# Shaping a minibinder against an extradiol dioxygenase

Our target was a bacterial extradiol dioxygenase.

Target sequence: MSQSLFLVTLVVDDYDRAKDFYCGALGFDCLQDDVQPDGKRWVVVRPKGSDAAFLLAQAANDRQMAAMGNQTGGRVGFFLKTDDFAGDHESMLAKGVQFLEAPRHESYGTVAVFADPYGNTFDLIEHAAG

Starting binder sequence: GLESDMEKYFRDRQMQDDFMDMLYEAAANGDEARMKELIQEAKDRGDLASLGVAQVMQHYFDKIMAQ

Co-folded model of the target and the binder:
Amino acid sequence: MSQSLFLVTLVVDDYDRAKDFYCGALGFDCLQDDVQPDGKRWVVVRPKGSDAAFLLAQAANDRQMAAMGNQTGGRVGFFLKTDDFAGDHESMLAKGVQFLEAPRHESYGTVAVFADPYGNTFDLIEHAAG
Amino acid sequence: GLESDMEKYFRDRQMQDDFMDMLYEAAANGDEARMKELIQEAKDRGDLASLGVAQVMQHYFDKIMAQ
């Protein structure tokens, strides 16, 4: 199989606020931030070690603004794997990331749901060694 | 091994999403009585994980759902 998911769009209100969260608080790399002649930007942020990345897309109308943080109708939309849950959780808390539960230690691993500033929800999960 | 753990993970994720969806719907409808009912059900079960999520989610979701 030669297909792979490349980019996932996140609708945001402001490119720089979103970059501050994803790169500053979550530690993602900013792969691109290209300003186009009309002032729109091509902003790509990627978790370290991931092939897939996020495209940060500024909302262009009221419908897109209303969908911001609600791209899945409220279900957890993203699943972020980590090899050091305790370290990432501590760092993210120190940077003000909103976790929606205390960490759960299950047979399958350690997991907790967090939200970005827009309300997009993520599992942070470290899988148990098999 | 991993398939069994992944099935448990997906089941837990589905159950938590369903509970959060009920909280979202109550908040969107302004149904404070329903939110209190859901929280009380978690308390009655002694389900500290669900109770923790419900209380935290109520606080943050009031901001999110106000849109």
């Amino acid at each position: 199989m030669s297909q792979s998911l490349f980019l996932v769009t996140l609708v945001v209100d402001d490119y720089d606020r979103a970059k501050d969260f994803y790169c500053g608080a979550l530690g993602f790399d900013c792969l691109q931030d290209d300003v186009q002649p009309d002032g729109k930007r091509w902003v790509v942020v990627r978790p370290k070690g991931s092939d897939a990345a996020f495209l940060l897309a500024q909302a262009a109308n009221d419908r897109q603004m209303a969908a911001m943080g609600n791209q899945t109708g409220g279900r957890v939309g993203f699943f972020l794997k980590t090899d050091d849950f305790a370290g990432d959780h501590e760092s993210m808390l120190a940077k003000g990331v909103q976790f929606l539960e205390a960490p759960r230690h299950e047979s399958y691993g350690t997991v907790a749901v967090f939200a970005d500033p827009y309300g997009n929800t993520f599992d942070l999960i470290e899988h148990a060694a098999g | 091994g991993l398939e069994s753990d992944m099935e448990k993970y997906f089941r837990d994720r589905q159950m938590q999403d369903d509970f959060m969806d009920m909280l979202y719907e109550a908040a969107a409808n302004g149904d404070e009585a329903r939110m209190k009912e859901l929280i009380q059900e978690a308390k009655d079960r002694g389900d500290l994980a669900s109770l923790g999520v419900a209380q935290v989610m109520q606080h943050y979701f009031d901001k999110i759902m106000a849109q």

Every structure and every effect on binding here was computed from a prediction model's view of the interface, and none was measured.

## The first helix and the binder's far end

We began with Tyr9→Leu + Ile64→Gln in the binder, and predicted binding was reduced. Tyr9, on the first helix, had nestled among the target's Phe79, Tyr108, Asp123, Ile125 and His127 and hydrogen-bonded to Asp123. Ile64, on the third helix, had no lasting contact. The mutant could not be placed reliably. Losing the tyrosine was the likelier cause, though the pair alone could not establish that.

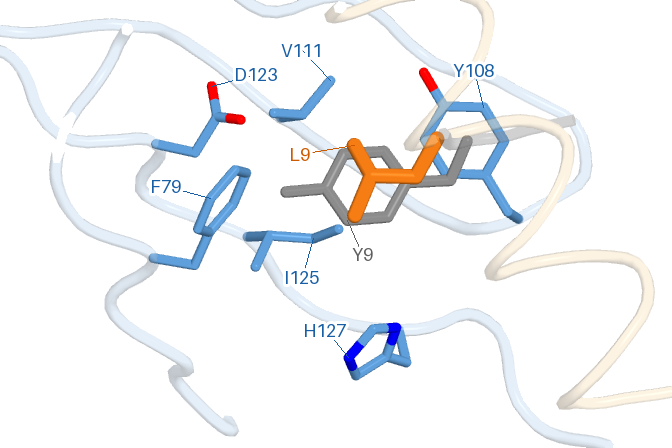
Tyr9→Leu, with the old side chain in gray, the new one in orange, and target residues including Phe79, Tyr108 and Asp123 in blue. Only one of the repeated predictions is pictured each time, with dashes for its possible hydrogen bonds; the text counts only contacts that most of the models share.

With Gln16→Arg + Val56→Ile, predicted affinity stayed about level. Gln16, on the first helix, had hydrogen-bonded to target Glu101, while Val56, on the third, had leaned on target Leu100. The new pose was uncertain, so we could not tell whether both changes were neutral or one offset the other.

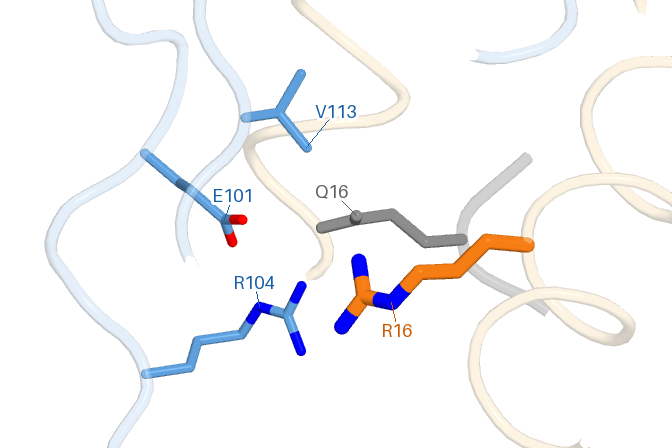
Gln16→Arg beside target Glu101, Arg104 and Val113.

Met57→Ile left predicted binding essentially unchanged. Neither side chain at this third-helix position kept hold of the target. Elsewhere, binder Lys8 picked up a salt bridge to target Glu106, without evident benefit.

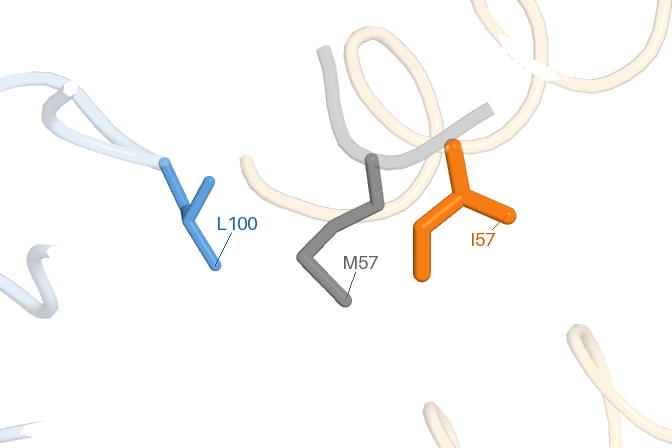
Met57→Ile near target Leu100.

At the binder's very end, Gln67→Tyr was expected neither to help nor to hurt. The pose shifted, and the bridge from binder Lys8 to target Glu106 appeared again, but position 67 had no steady partner before or after.

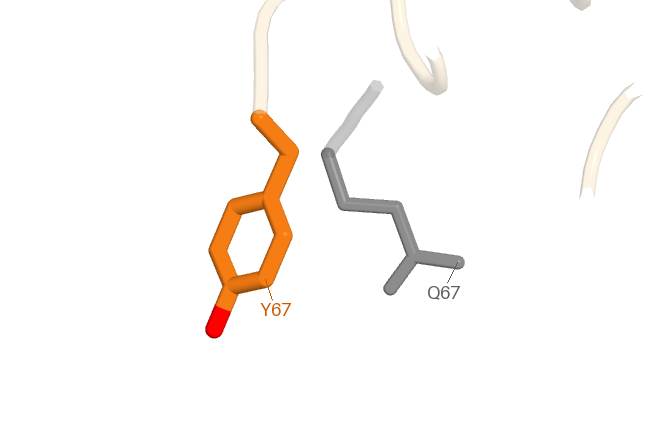
Gln67→Tyr, with the old binder laid onto the new pose and no target residue close enough to draw.

Tyr9→Ile, made alone, lowered predicted affinity and left the pose in doubt. Isoleucine, like leucine, is hydrophobic, but it has no ring to lay against target Phe79 and Tyr108 and no hydroxyl to offer Asp123. This pocket apparently asked for more than a greasy side chain.

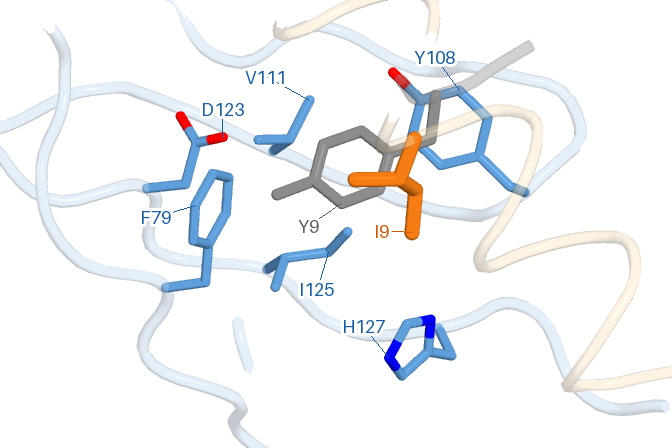
Tyr9→Ile among target Phe79, Tyr108, Asp123, Ile125 and His127.

## The middle of the first helix

Next came Lys8→Trp + Gln16→Asn, which was expected to hurt. Lys8 had rested against target Tyr108, and Gln16 had reached target Glu101. Tryptophan may have been too bulky, or asparagine too short, but there was no dependable pose to consult. The starting sequence remained the best design so far.

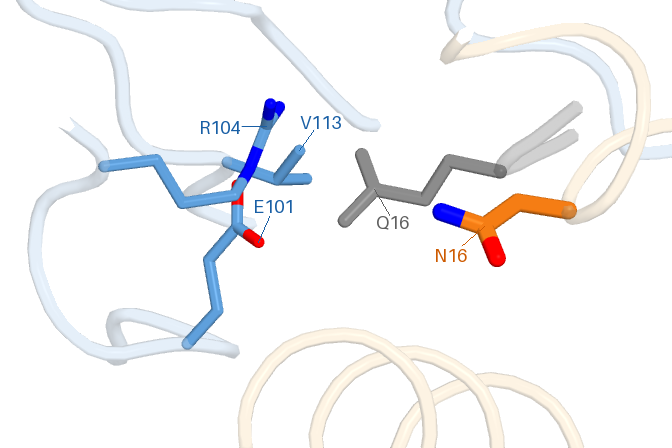
Gln16→Asn with target Glu101, Arg104 and Val113.

Asp17→Asn improved predicted binding. The aspartate had formed a salt bridge with target Arg75. Asparagine stayed against that arginine and hydrogen-bonded to the backbone of target Val76. Notice the chemistry: the two side chains are nearly the same size, but the amide can donate a hydrogen bond, which plausibly suited this spot.

The surroundings adjusted too. Binder Asp21 took up a salt bridge with Arg75, binder Tyr24 bonded to the backbone of target Gly74, and the backbone of binder Leu51 bonded to target Arg104, while Gln16 let go of target Glu101. Asn17 was carried forward.

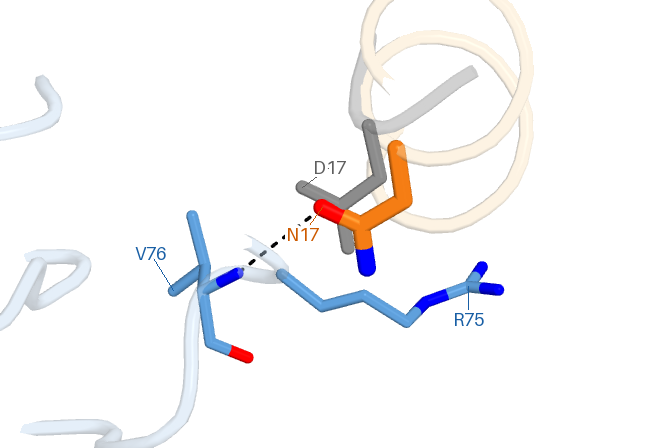
Asp17→Asn beside target Arg75 and Val76.

On that new background, Arg13→Gln + Asp21→Pro sharply reduced predicted binding, and no trustworthy pose emerged. Arg13 had lain against target Val76 and Phe79 and paired with Asp123, while Asp21 had paired with target Arg75. Both charges were now gone, and proline also tends to break a helix. Any of these could have contributed.

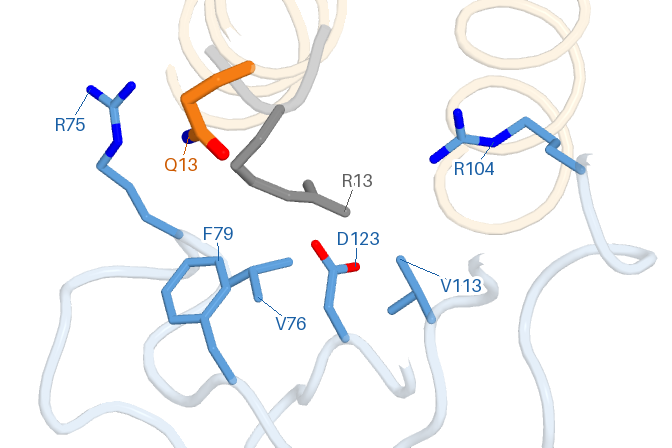
Arg13→Gln, laid onto the earlier design's pose, with target residues including Val76, Phe79 and Asp123.

## Along the target from Leu100 to Tyr108

Val56→Ile, this time alone, gave much higher predicted affinity. Valine had touched target Leu100, and isoleucine, one carbon larger, reached Glu101 and Val113 as well, probably filling the space more snugly. Binder Leu48 settled against target Arg104 and Glu106, and Gln16 regained its bond to Glu101. In exchange, the recent hydrogen bonds from binder Tyr24 and Leu51 disappeared, as did a salt bridge from binder Asp18 to target Arg75.

Why had the same change shown nothing earlier? Arg16 may have masked it, or it may have needed Asn17. The best design so far now carried Asn17 and Ile56.

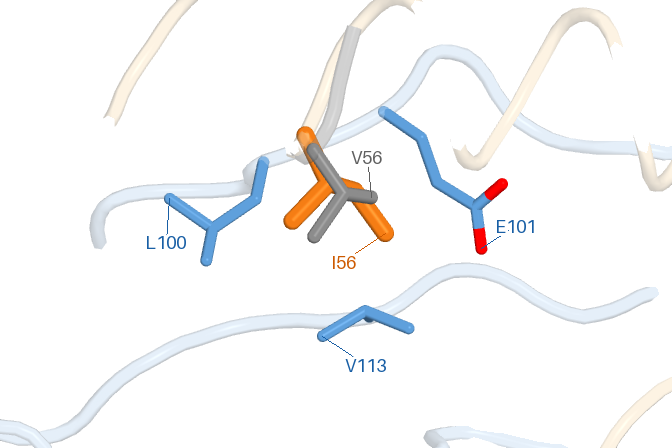
Val56→Ile with target Leu100, Glu101 and Val113.

Predicted binding fell steeply with Asp12→Leu + Gly52→Asn. Asp12, on the first helix, had touched and hydrogen-bonded to target Tyr108, and Gly52, on the third, had just grazed target Glu101 and Arg104. Leucine could not supply that bond, and asparagine may have crowded a tight gap. With the mutant's placement unresolved, neither could be singled out.

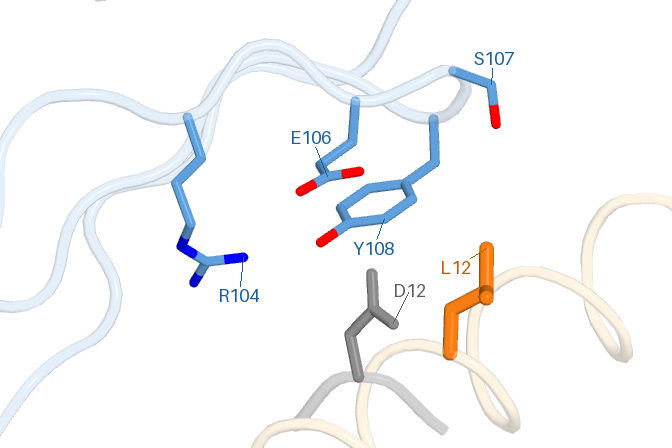
Asp12→Leu near target Arg104, Glu106, Ser107 and Tyr108.

His59→Tyr, on the third helix, made little difference to predicted affinity. Histidine had sat against target Leu100, and tyrosine extended that contact to Gln98. Binder Gln16 also gained a hydrogen bond to target Arg104. The added contacts brought no clear advantage, and the change was set aside.

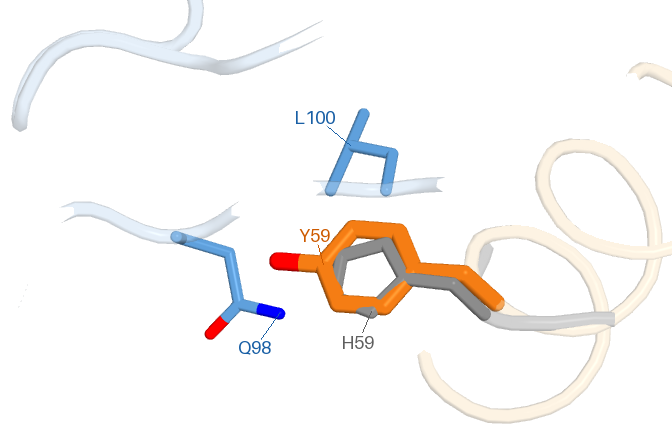
His59→Tyr beside target Gln98 and Leu100.

Asp12→Phe was expected to hurt badly. You might have guessed otherwise, since the aspartate sat near a like charge, target Glu106. But phenylalanine gave up the contact and hydrogen bond with target Tyr108 and lay against Arg104 instead. Binder Asn17 also lost its bond to target Val76, although Lys8 gained one to target Ser107. Both mutants at position 12 suggested that the link to Tyr108 was worth more than relief from repulsion.

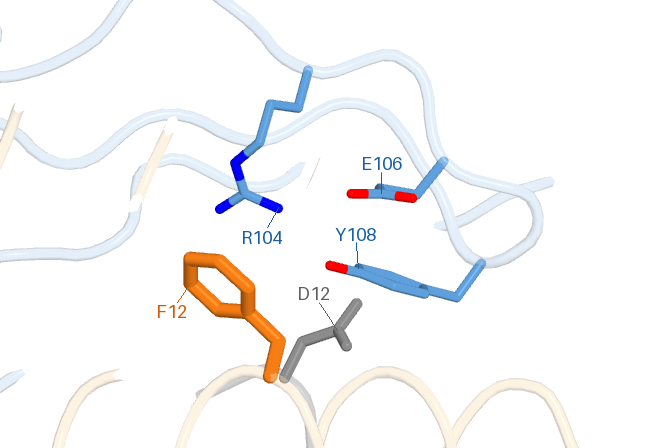
Asp12→Phe with target Arg104, Glu106 and Tyr108.

## Around the target's Arg75 loop and Leu100 patch

Asn17→Gln greatly lowered predicted affinity, leaving no well-defined pose. Glutamine kept the amide but held it one carbon farther out. That was probably the wrong reach for bonding to the backbone of target Val76 while staying against Arg75.

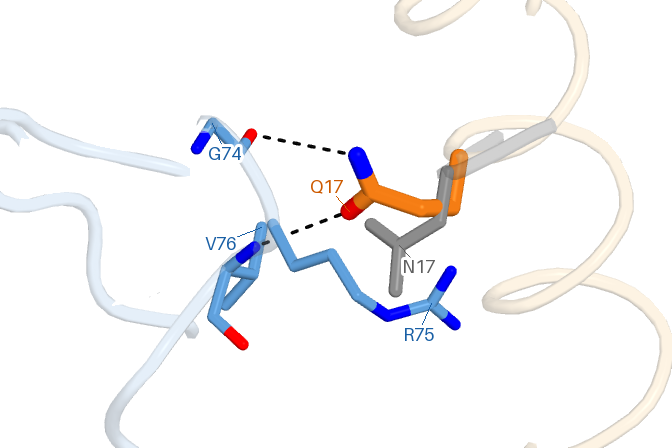
Asn17→Gln beside target Gly74, Arg75 and Val76.

With His59→Phe, predicted binding was strongly reduced. The ring still met target Leu100, while binder Leu48 lost touch with target Arg104 and binder Asp5 gained a hydrogen bond to target Ser107. Those shifts did not readily explain so large a drop. Since histidine and tyrosine were both tolerated, the site may have preferred a ring bearing a polar group.

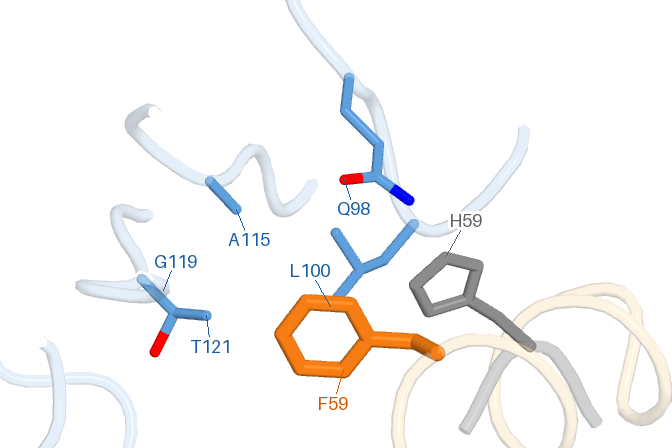
His59→Phe among target Gln98, Leu100, Ala115, Gly119 and Thr121.

Asp5→Ile + Tyr24→Trp, at opposite ends of the first helix, left predicted binding about where it was. Isoleucine leaned on target Tyr108 just as aspartate had. Tyrosine had rested on target Gly74, whereas tryptophan only brushed Gly73 and Gly74. Binder Asn17 lost its bond to target Val76 here too, a caution against making that bond the whole story. Neither change was kept.

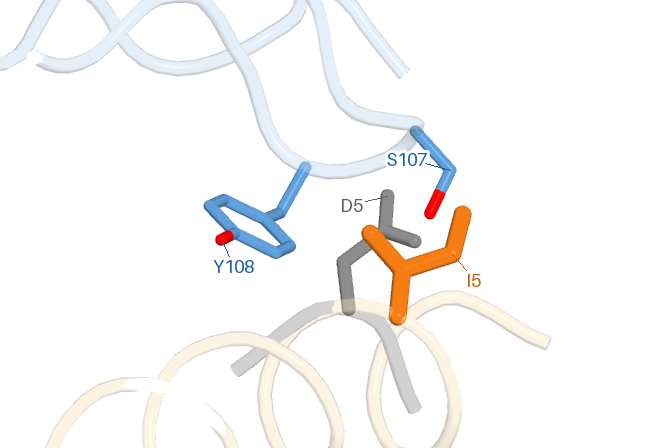
Asp5→Ile near target Ser107 and Tyr108.

Gln16→Lys brought a large loss in predicted affinity. Glutamine had hydrogen-bonded to target Glu101, so a positive charge might have seemed a natural fit. Target Arg104 lay nearby, however, and may have repelled it. That reading was tentative, because the pose was unreliable and the earlier arginine mutant had broken even, perhaps with help from Ile56.

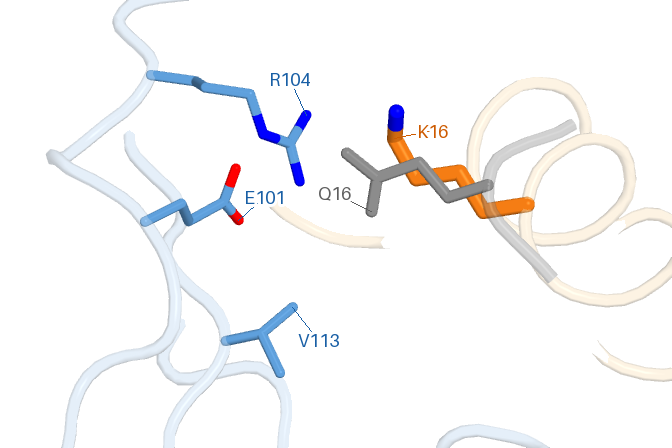
Gln16→Lys with target Glu101, Arg104 and Val113.

Asn17→Leu reduced predicted binding severely, and the model found no convincing placement. Leucine roughly matches asparagine in size, but its side chain could not hydrogen-bond to the target loop at Arg75 and Val76. Taken with aspartate and glutamine, it suggested that charge, length and polarity all mattered here.

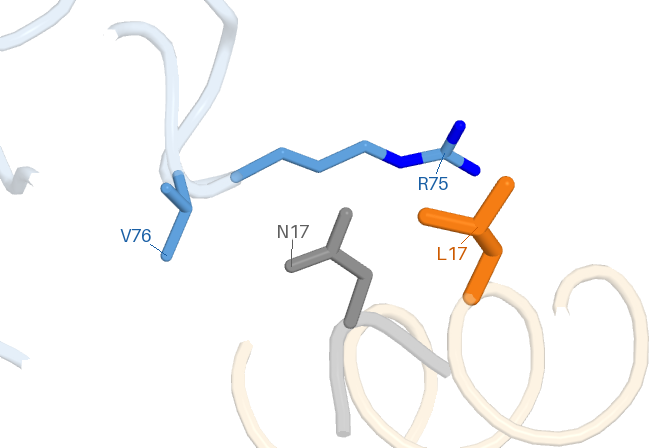
Asn17→Leu, laid onto the earlier design's pose, beside target Arg75 and Val76.

On the third helix, Gln55→Tyr was expected to hurt considerably. Glutamine had lain along target Glu101 and hydrogen-bonded to the backbone of Ala102. Tyrosine touched Leu100 and Glu101 but lost the backbone bond. New hydrogen bonds from binder Asp5 to target Ser107 and from binder His59 to target Gln98 apparently could not make up for it.

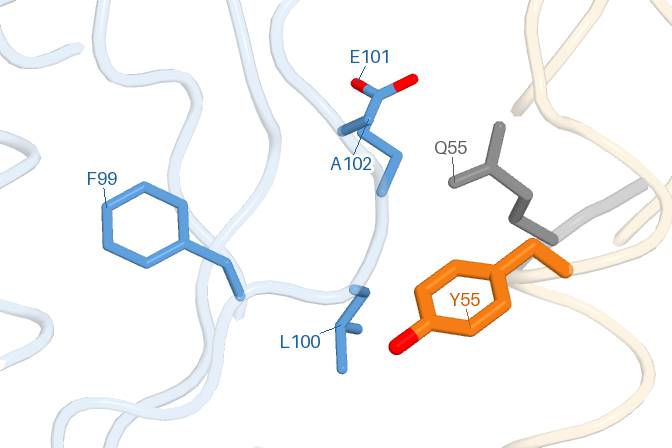
Gln55→Tyr along target Phe99, Leu100, Glu101 and Ala102.

Tyr24→Asn + His59→Tyr raised predicted affinity, and both changes were kept. Where Tyr24 had rested on target Gly74, asparagine only skimmed Gly73 and Gly74. Tyr59 again added target Gln98 to the contact with Leu100, and binder Gln16 lost its bond to target Glu101. Because Tyr59 alone had been neutral on this background, Asn24 seemed to matter, either by itself or together with it. The contacts did not reveal why.

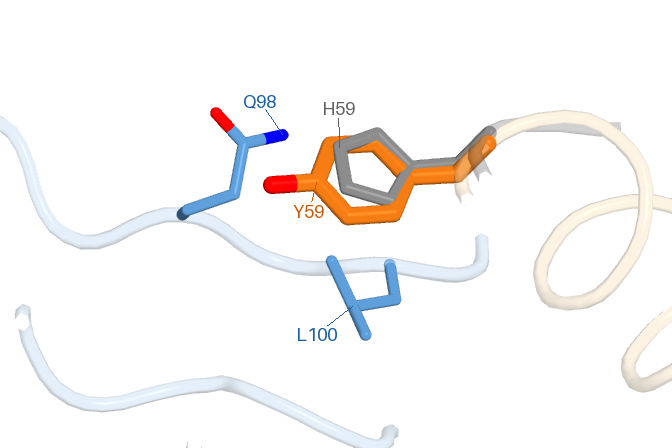
His59→Tyr in the double mutant, with target Gln98 and Leu100.

## The whole interface

That mutant was the best design overall. It carried Asp17→Asn + Tyr24→Asn + Val56→Ile + His59→Tyr, and its predicted binding was greatly improved over the start.

Final binder sequence: GLESDMEKYFRDRQMQNDFMDMLNEAAANGDEARMKELIQEAKDRGDLASLGVAQIMQYYFDKIMAQ

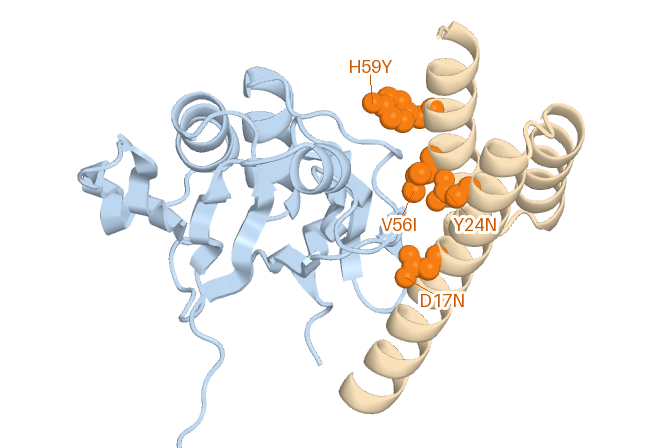
The whole final complex, with the target in pale blue, the binder in pale orange, and side chains that differ from the start as orange spheres.

So what did this target want? On the binder's first helix, the predictions favored tyrosine at 9, with its ring among target Phe79, Tyr108 and Ile125 and a hydrogen bond to Asp123. They favored aspartate at 12, bonded to target Tyr108, and a short, neutral amide at 17, beside the backbone of target Val76. Binder Arg13 and Asp21 supplied salt bridges to target Asp123 and Arg75, though they were only ever changed together.

On the third helix, they favored isoleucine at 56, filling in against target Leu100, Glu101 and Val113, and glutamine at 55, reaching the backbone of target Ala102. Position 59 suited a ring with a polar group, and did best as tyrosine accompanied by a small, polar asparagine at 24. The changes tried at 57 and 67, which had no steady target contact, made little difference.

The predictions argued against purely hydrophobic replacements at binder positions 9, 12, 17 and 59, against lysine at 16, and against a longer amide at 17 or a bulky ring at 55. Overall, they favored keeping well-placed polar groups and adding bulk only in modest steps where the target had room.